An exposed helical surface poses a chemical problem: a binder has to cover its greasy side chains while satisfying the polar and charged groups scattered among them. Here, leucines and tyrosines lay close to glutamate, aspartate, asparagine and arginine. The target was a Mg chelatase-related protein C-terminal domain-containing protein from the Microgenomates group, possibly just one domain of it, and the binder was a 126-residue nanobody. All structures and outcomes below came from a structure prediction model, and none was tested by experiment.

Target sequence: MTIDELLPRVEYSALLCLNRASEQFAFSYRRYESMLRISYTIASLDQSDIVTKHQLLEALQYREQRI

Starting nanobody: QVQLVESGGGLVQAGGSLRLSCAVSGRTFSAYGMGWFRQAPGKEREFVATINWTGSTTLYADSVKGRFTISRDTAKNMVFLQMNSLKIEDTALYYCAVTYYFSERDPDNRKLYTYWGQGTQVTVSS

Backbone model:
């Protein structure tokens, strides 16, 4: 699924959240794209066709975890 | 479908001013960055100005810095280019463009801009 196909499935509030994080942490294009794809995977696991702010926030926390 | 429609171009004397507008339809772009590019006859399309999704960050090509001002109206899904102190070399077809990923490091990278308008002609005469 391309980013152009993903973006319509992302809730406006989720996009705002991502864009704030991207500016605050200076995301590369690859990291920005990865956040969208991870958030869509989380939404799919929650049986949702739409990426909400909840899934995006979850994706941001997973990428920041230290293992 | 996303459409970008530029307006406000025309003929103006050197030293004059014009204000370009770009209206985006089909989807709200308040979360996206917006920019202006231009293309003179026989030249490559070149970067003019870009603005992030909040309007808090603006970047300009050196050739227009201090003369042009980019702004946006998020409620109306519009971006503007105020062009002051126009020069003959500013004559070009001006394009509005949108990006979902705003880059301060590489603002002139056309490949980051996903949707483009058809352009509006600006002609500066002496």
């Amino acid at each position: 699924m391309t980013i152009d196909e993903l973006l319509p499935r992302v809730e406006y509030s989720a996009l705002l959240c991502l864009n704030r994080a991207s500016e605050q942490f200076a995301f590369s294009y690859r990291r920005y794209e990865s956040m969208l794809r991870i958030s869509y995977t989380i939404a799919s696991l929650d049986q949702s066709d739409i990426v909400t702010k909840h899934q995006l926030l979850e994706a941001l926390q997973y990428r920041e975890q230290r293992i | 479908q996303v459409q970008l429609v530029e307006s406000g171009g025309g003929l103006v004397q050197a030293g004059g001013s014009l204000r370009l507008s770009c209206a985006v339809s089909g989807r709200t772009f308040s979360a996206y960055g917006m920019g202006w590019f231009r293309q003179a006859p026989g030249k490559e399309r070149e970067f003019v100005a870009t603005i992030n999704w909040t309007g808090s960050t603006t970047l300009y090509a050196d050739s227009v810095k201090g003369r042009f001002t980019i702004s946006r109206d998020t409620a109306k899904n519009m971006v503007f280019l105020q062009m002051n102190s126009l020069k003959i070399e500013d004559t070009a077809l001006y394009y509005c463009a949108v990006t979902y990923y705003f880059s301060e490091r590489d603002p002139d990278n056309r490949k980051l801009y996903t949707y483009w308008g058809q352009g509006t002609q600006v002609t500066v005469s002496s």

Numbering runs sequentially along each chain, without an antibody scheme. At the start, the binder's CDR1 loop lay against target Leu7, Tyr12, Leu15 and Asn19. In CDR2, Asn52 and Trp53 both hydrogen-bonded to target Glu23, while CDR3 gathered around target Tyr29 and Tyr32. Every swap was made in the nanobody, and each mutant was built from and compared with the working design, the best one so far.

The first mutant, Tyr100→Gln, was predicted to impair binding. This CDR3 tyrosine had rested against target Ile3, Leu7, Tyr29 and Tyr32, hydrogen-bonding to Tyr29 and, through its backbone, to Tyr32. With glutamine, the model found no reliable placement for the nanobody. A flexible, polar amide was probably a poor cover for such a hydrophobic patch.

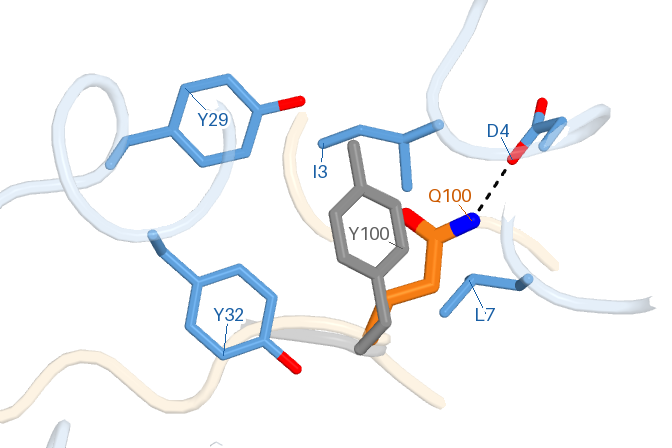
Tyr100→Gln beside target Ile3, Asp4, Leu7, Tyr29 and Tyr32, with the old side chain in gray, the new one in orange and target residues in blue. Dashes in these pictures mark polar contacts in a single prediction; a bond that most other predictions lack is treated as absent in the text.

Ser30→Met + Ala31→Lys + Tyr32→Ile, all in CDR1, was inferior by the score. Ser30 had hydrogen-bonded to target Tyr12, Ala31 had nestled against target Tyr12 and Leu15, and the binder's Tyr32 had leaned on that same leucine. The mutant's position was uncertain. Two longer side chains, one of them charged, may have crowded this close approach, but no single swap could be blamed.

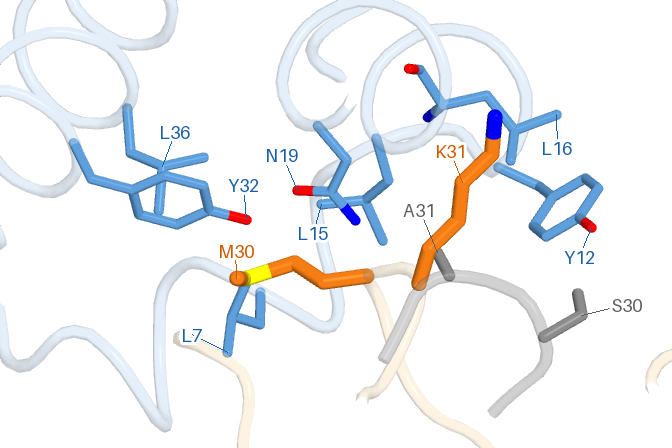
Ala31→Lys and Ser30→Met laid onto the earlier design's pose, near target Tyr12, Leu15, Leu16 and Asn19.

Thr28→Arg was predicted to stabilize the complex. Threonine had only grazed target Tyr12, whereas arginine reached from CDR1 to hydrogen-bond with the backbone of target Leu7 and Val10. Its guanidinium group offers several donors to carbonyl oxygens, and these bonds apparently outweighed the lost packing of binder Ala31 on target Tyr12 and of binder Tyr32 on target Leu15. This mutant became the working design.

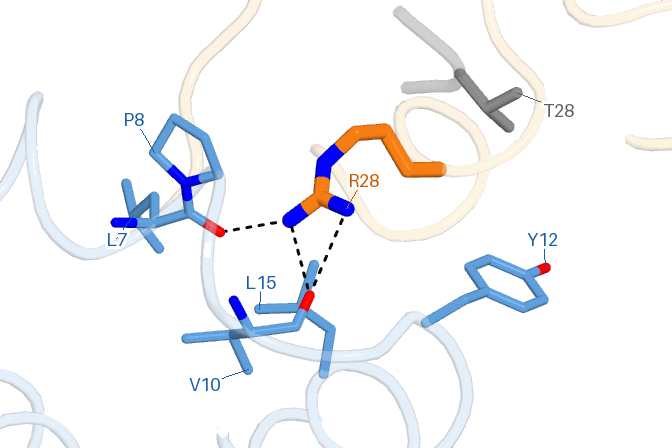
Thr28→Arg with target Leu7, Pro8, Val10, Tyr12 and Leu15.

For Arg28→Pro + Tyr101→Trp + Leu112→Val, the prediction was a large loss of binding, and no dependable pose emerged. Proline could not supply the arginine's hydrogen bonds. In CDR3, Tyr101 had bonded to the backbone of target Phe27 and Tyr29 while lying against Ser28, Tyr29 and Tyr32, and binder Leu112 had also pressed on Tyr29. A bulkier ring and a shorter aliphatic chain may have spoiled that fit, although the three effects were inseparable.

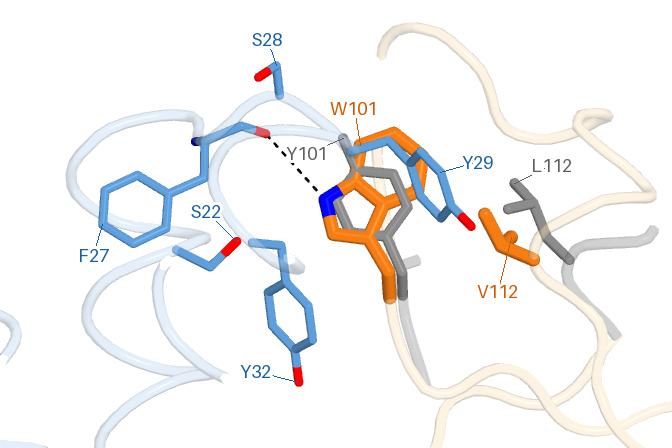
Tyr101→Trp and Leu112→Val near target Phe27, Ser28, Tyr29 and Tyr32.

Arg28→His + Tyr32→Phe + Tyr100→Thr was far inferior by the score, and again the nanobody could not be placed with confidence. Histidine lacks arginine's reach, and threonine offered little surface to the hydrophobic patch that Tyr100 had covered. The binder's Tyr32 by then only brushed target Leu7 and Leu15, making the loss of its hydroxyl the least likely cause.

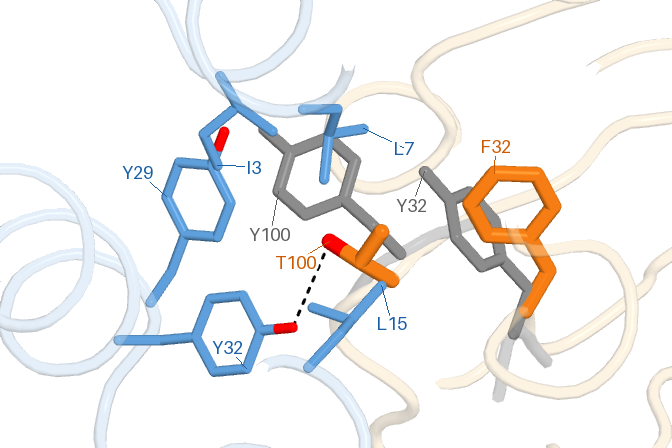
Tyr100→Thr and Tyr32→Phe with target Ile3, Leu7, Leu15, Tyr29 and Tyr32.

Ser30→Gly + Tyr115→Lys was predicted to improve binding. Glycine gave up the hydrogen bond to target Tyr12 and made only glancing contact with Tyr12 and Leu16. Nearby, however, binder Arg28 gained packing and a backbone hydrogen bond at target Pro8, and Ala31 regained its contact with target Tyr12. Removing a side chain may have let CDR1 settle more closely. Position 115 in CDR3 had no lasting target contact with either residue, though an indirect contribution remained possible. Both swaps were carried forward.

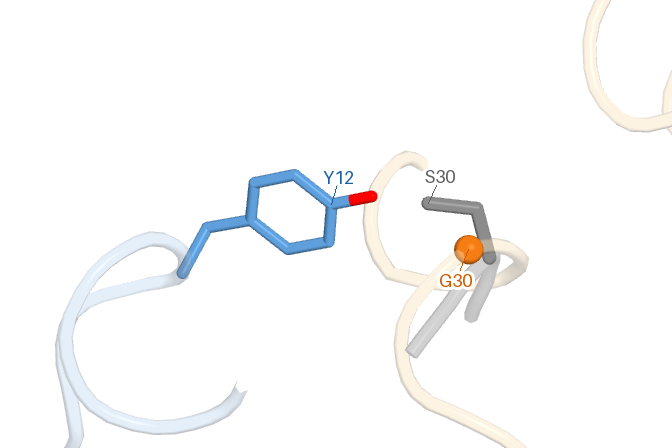
Ser30→Gly beside target Tyr12.

Asn52→Lys was predicted to destabilize the complex severely. The asparagine's hydrogen bond to target Glu23 became a salt bridge, but binder Trp53 stopped packing on that glutamate and Arg28 lost its contact with target Leu15. Accommodating the long lysine may have disturbed the surrounding fit. Pairing opposite charges also costs desolvation, so a salt bridge is not automatically a gain.

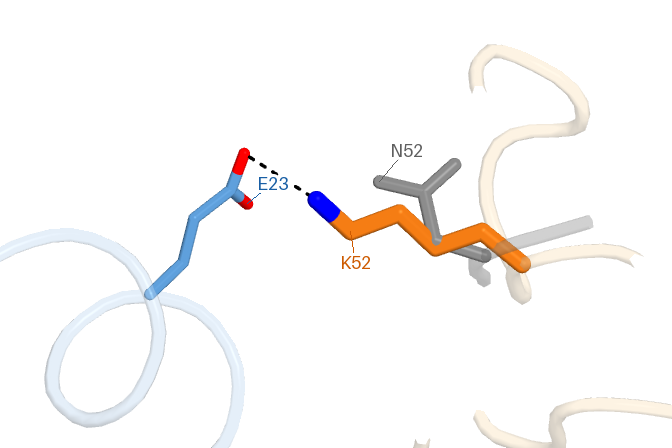
Asn52→Lys beside target Glu23.

Arg27→Asp left the score essentially unchanged. In the starting design this CDR1 arginine had contacted target Leu7, but in the working design it merely skimmed Tyr12, as did the aspartate. Charge reversal probably mattered little so far out on the rim. Binder Arg28 lost its contacts with target Pro8 at no evident cost, and the swap was not kept.

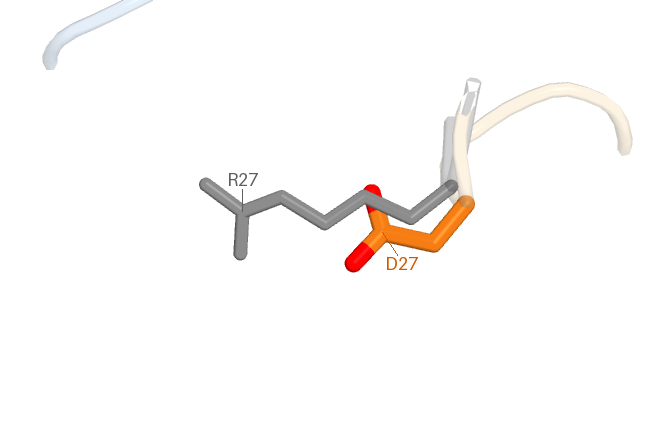
Arg27→Asp, with no target residue near enough to be drawn.

Arg27→Asp + Ala31→Val made no appreciable difference to predicted binding. Position 27 stayed peripheral. Valine preserved alanine's packing on target Tyr12 and Leu15 and its backbone hydrogen bond to Asn19, and extended to Leu16 as well. Since Asp27 alone had been neutral, valine seemed to be tolerated without its extra contact bringing a clear benefit. The working design stayed as it was.

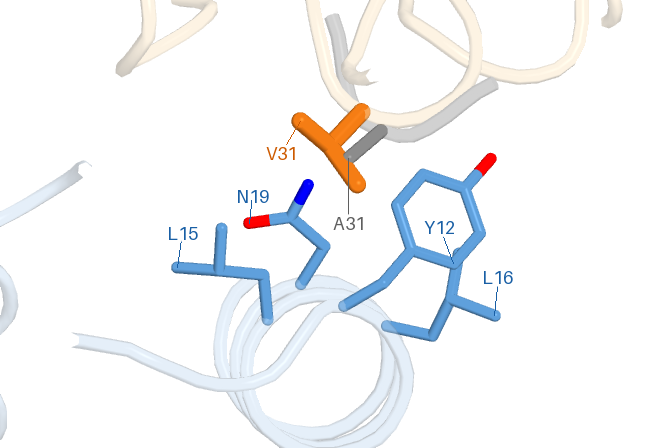
Ala31→Val among target Tyr12, Leu15, Leu16 and Asn19.

Gly30→Val + Thr114→Ser was predicted to impair binding greatly. Valine packed on target Tyr12, which glycine had hardly touched, but binder Ala31 lost its own contact with that ring. In CDR3, serine and threonine at 114 were equally marginal to target Asp4. The likelier explanation, though it was not isolated, was that a branched side chain at 30 pushed its neighbor out of place.

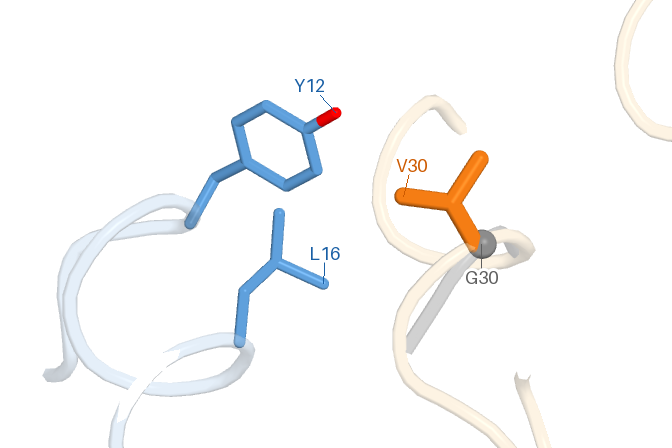
Gly30→Val near target Tyr12 and Leu16.

With Asn52→Ile, the score was far inferior and no trustworthy pose was found. Isoleucine is close to asparagine in size, but it cannot donate a side-chain hydrogen bond. The carboxylate of target Glu23 would presumably have faced hydrocarbon where it had once had a polar partner.

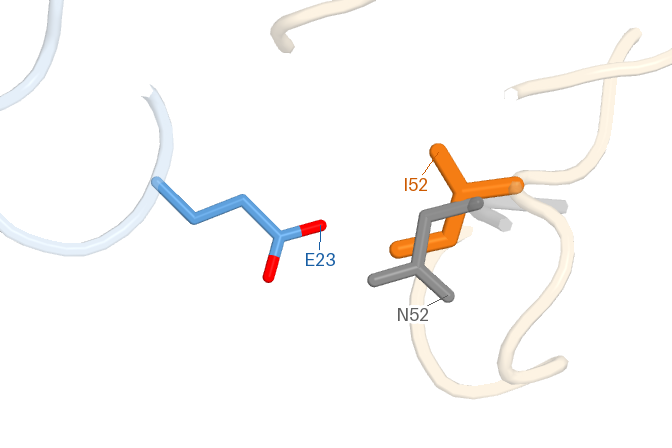
Asn52→Ile beside target Glu23.

Arg27→Asp + Gly30→Ser + Trp53→Phe was predicted to destabilize the complex. Phenylalanine retained the tryptophan's packing on target Leu16, Asn19, Arg20 and Glu23 but, lacking the indole NH, lost the hydrogen bond to Glu23. Serine restored the bond to target Tyr12, while binder Arg28 lost its contacts with target Pro8 and Leu15. Asp27 remained on the fringe, so the missing indole, the returned serine or both were the probable cause.

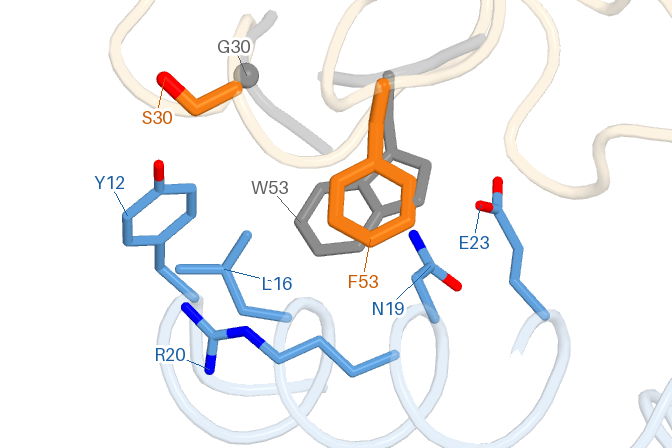
Trp53→Phe and Gly30→Ser with target Tyr12, Leu16, Asn19, Arg20 and Glu23.

Asn52→Glu brought a steep fall in predicted binding, leaving the nanobody's placement unresolved. The swap replaced a hydrogen-bond donor with a carboxylate that would be expected to repel target Glu23. Positive, nonpolar and negative replacements had now all fared badly, suggesting that the site needed both the compact shape and the neutral donor of asparagine.

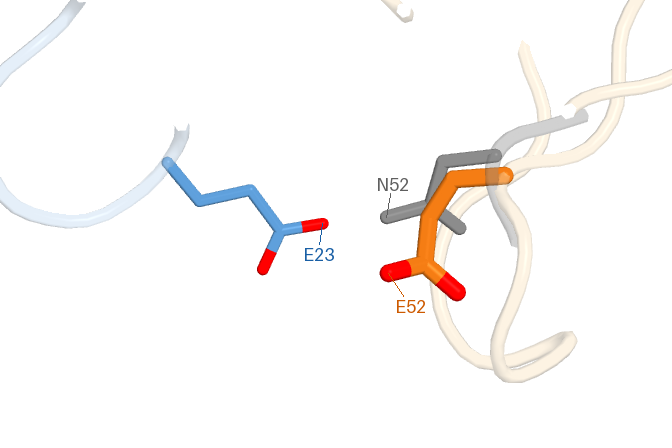
Asn52→Glu beside target Glu23.

Thr114→Asp proved inferior by the score. Threonine had scarcely met target Asp4, but aspartate put a second negative charge close to it. Binder Arg28 also lost its contacts with target Pro8 and Leu15. Repulsion was the plausible cause, illustrating how a residue with little direct contact can still be constrained by a neighboring charge.

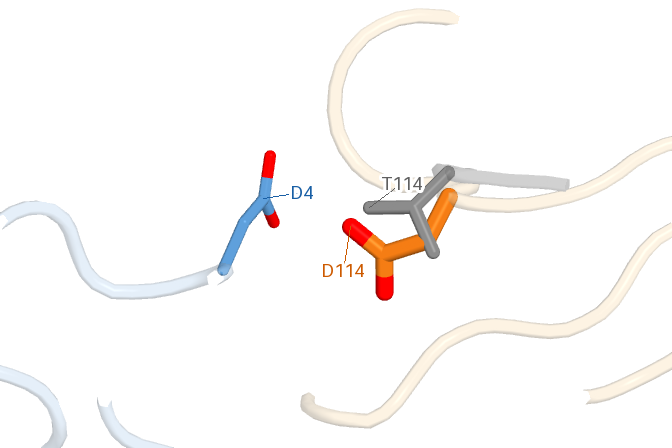
Thr114→Asp beside target Asp4.

Ala31→Val + Gly33→Ser + Tyr100→Ile was predicted to improve binding. Valine again added target Leu16 to its contacts, and position 33 in CDR1 had no persistent contact before or after. Isoleucine kept the packing on target Leu7 and Tyr32 but gave up Ile3, Tyr29 and both of the tyrosine's hydrogen bonds. Binder Arg28 also let go of target Pro8. The contacts did not explain the gain, and no swap could be credited alone. Still, set beside glutamine and threonine, isoleucine suggested that position 100 needed hydrophobic bulk more than hydrogen bonding. All three swaps entered the working design.

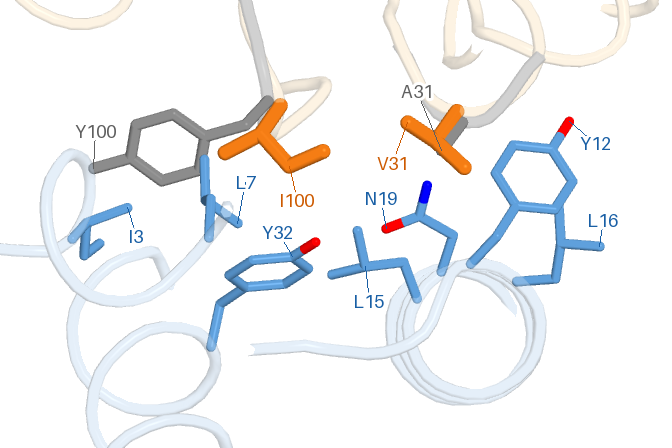
Tyr100→Ile and Ala31→Val with target Ile3, Leu7, Tyr12, Leu15, Leu16, Asn19 and Tyr32.

Val31→Gly + Leu112→Phe was predicted to destabilize the complex. Glycine kept the backbone hydrogen bond to target Asn19 but abandoned the packing on Tyr12, Leu15 and Leu16. Phenylalanine lay on target Tyr29 as leucine had, and binder Ile100 gained a contact with target Leu15. Uncovering the hydrophobic surface at position 31 was the more apparent cost, although the larger ring at 112 may have contributed.

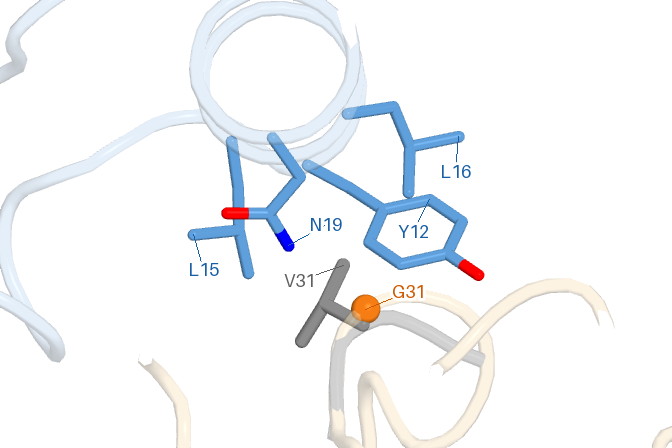
Val31→Gly near target Tyr12, Leu15, Leu16 and Asn19.

Arg27→Asp, made in this newer working design, scored about level with it. Either side chain only brushed target Tyr12, again consistent with a rim position indifferent to charge. Arginine was retained.

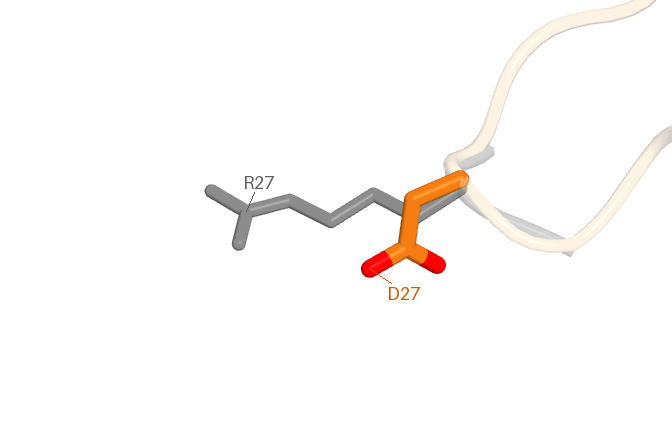
Arg27→Asp, with no target residue within drawing range.

The best design overall therefore carried Thr28→Arg + Ser30→Gly + Ala31→Val + Gly33→Ser + Tyr100→Ile + Tyr115→Lys. It was far superior to the starting nanobody by the score, though its predicted interface was only moderately confident.

Final nanobody: QVQLVESGGGLVQAGGSLRLSCAVSGRRFGVYSMGWFRQAPGKEREFVATINWTGSTTLYADSVKGRFTISRDTAKNMVFLQMNSLKIEDTALYYCAVTIYFSERDPDNRKLYTKWGQGTQVTVSS

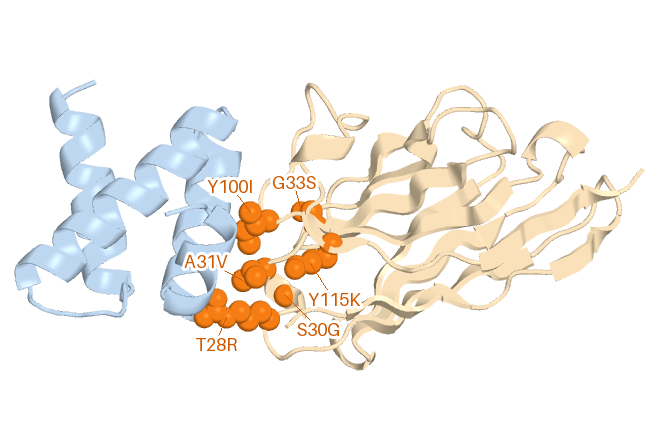
The whole final complex, with the target in pale blue, the binder in pale orange and the side chains that differ from the start as orange spheres.

For this target, the predictions favored a long hydrogen-bond donor, arginine, at binder position 28 to reach the backbone of target Leu7 and Val10. They favored glycine at 30 and a small hydrophobic side chain, alanine or valine, at 31 against target Tyr12 and Leu15. Target Glu23 was best served by two neutral donors, Asn52 and Trp53, with the indole also covering the neighboring helix surface. In CDR3, the preferred designs had a sizeable hydrophobic residue at 100 over target Leu7 and Tyr32, Tyr101 bonded to the backbone of target Phe27 and Tyr29, and Leu112 against Tyr29, although 101 and 112 were never varied alone.

Position 27 tolerated either charge. The single swaps argued against lysine, isoleucine or glutamate at 52, glutamine at 100, and a negative charge at 114 beside target Asp4. Less certainly, the combined swaps argued against bulk at 30, glycine or lysine at 31, and giving up the indole at 53.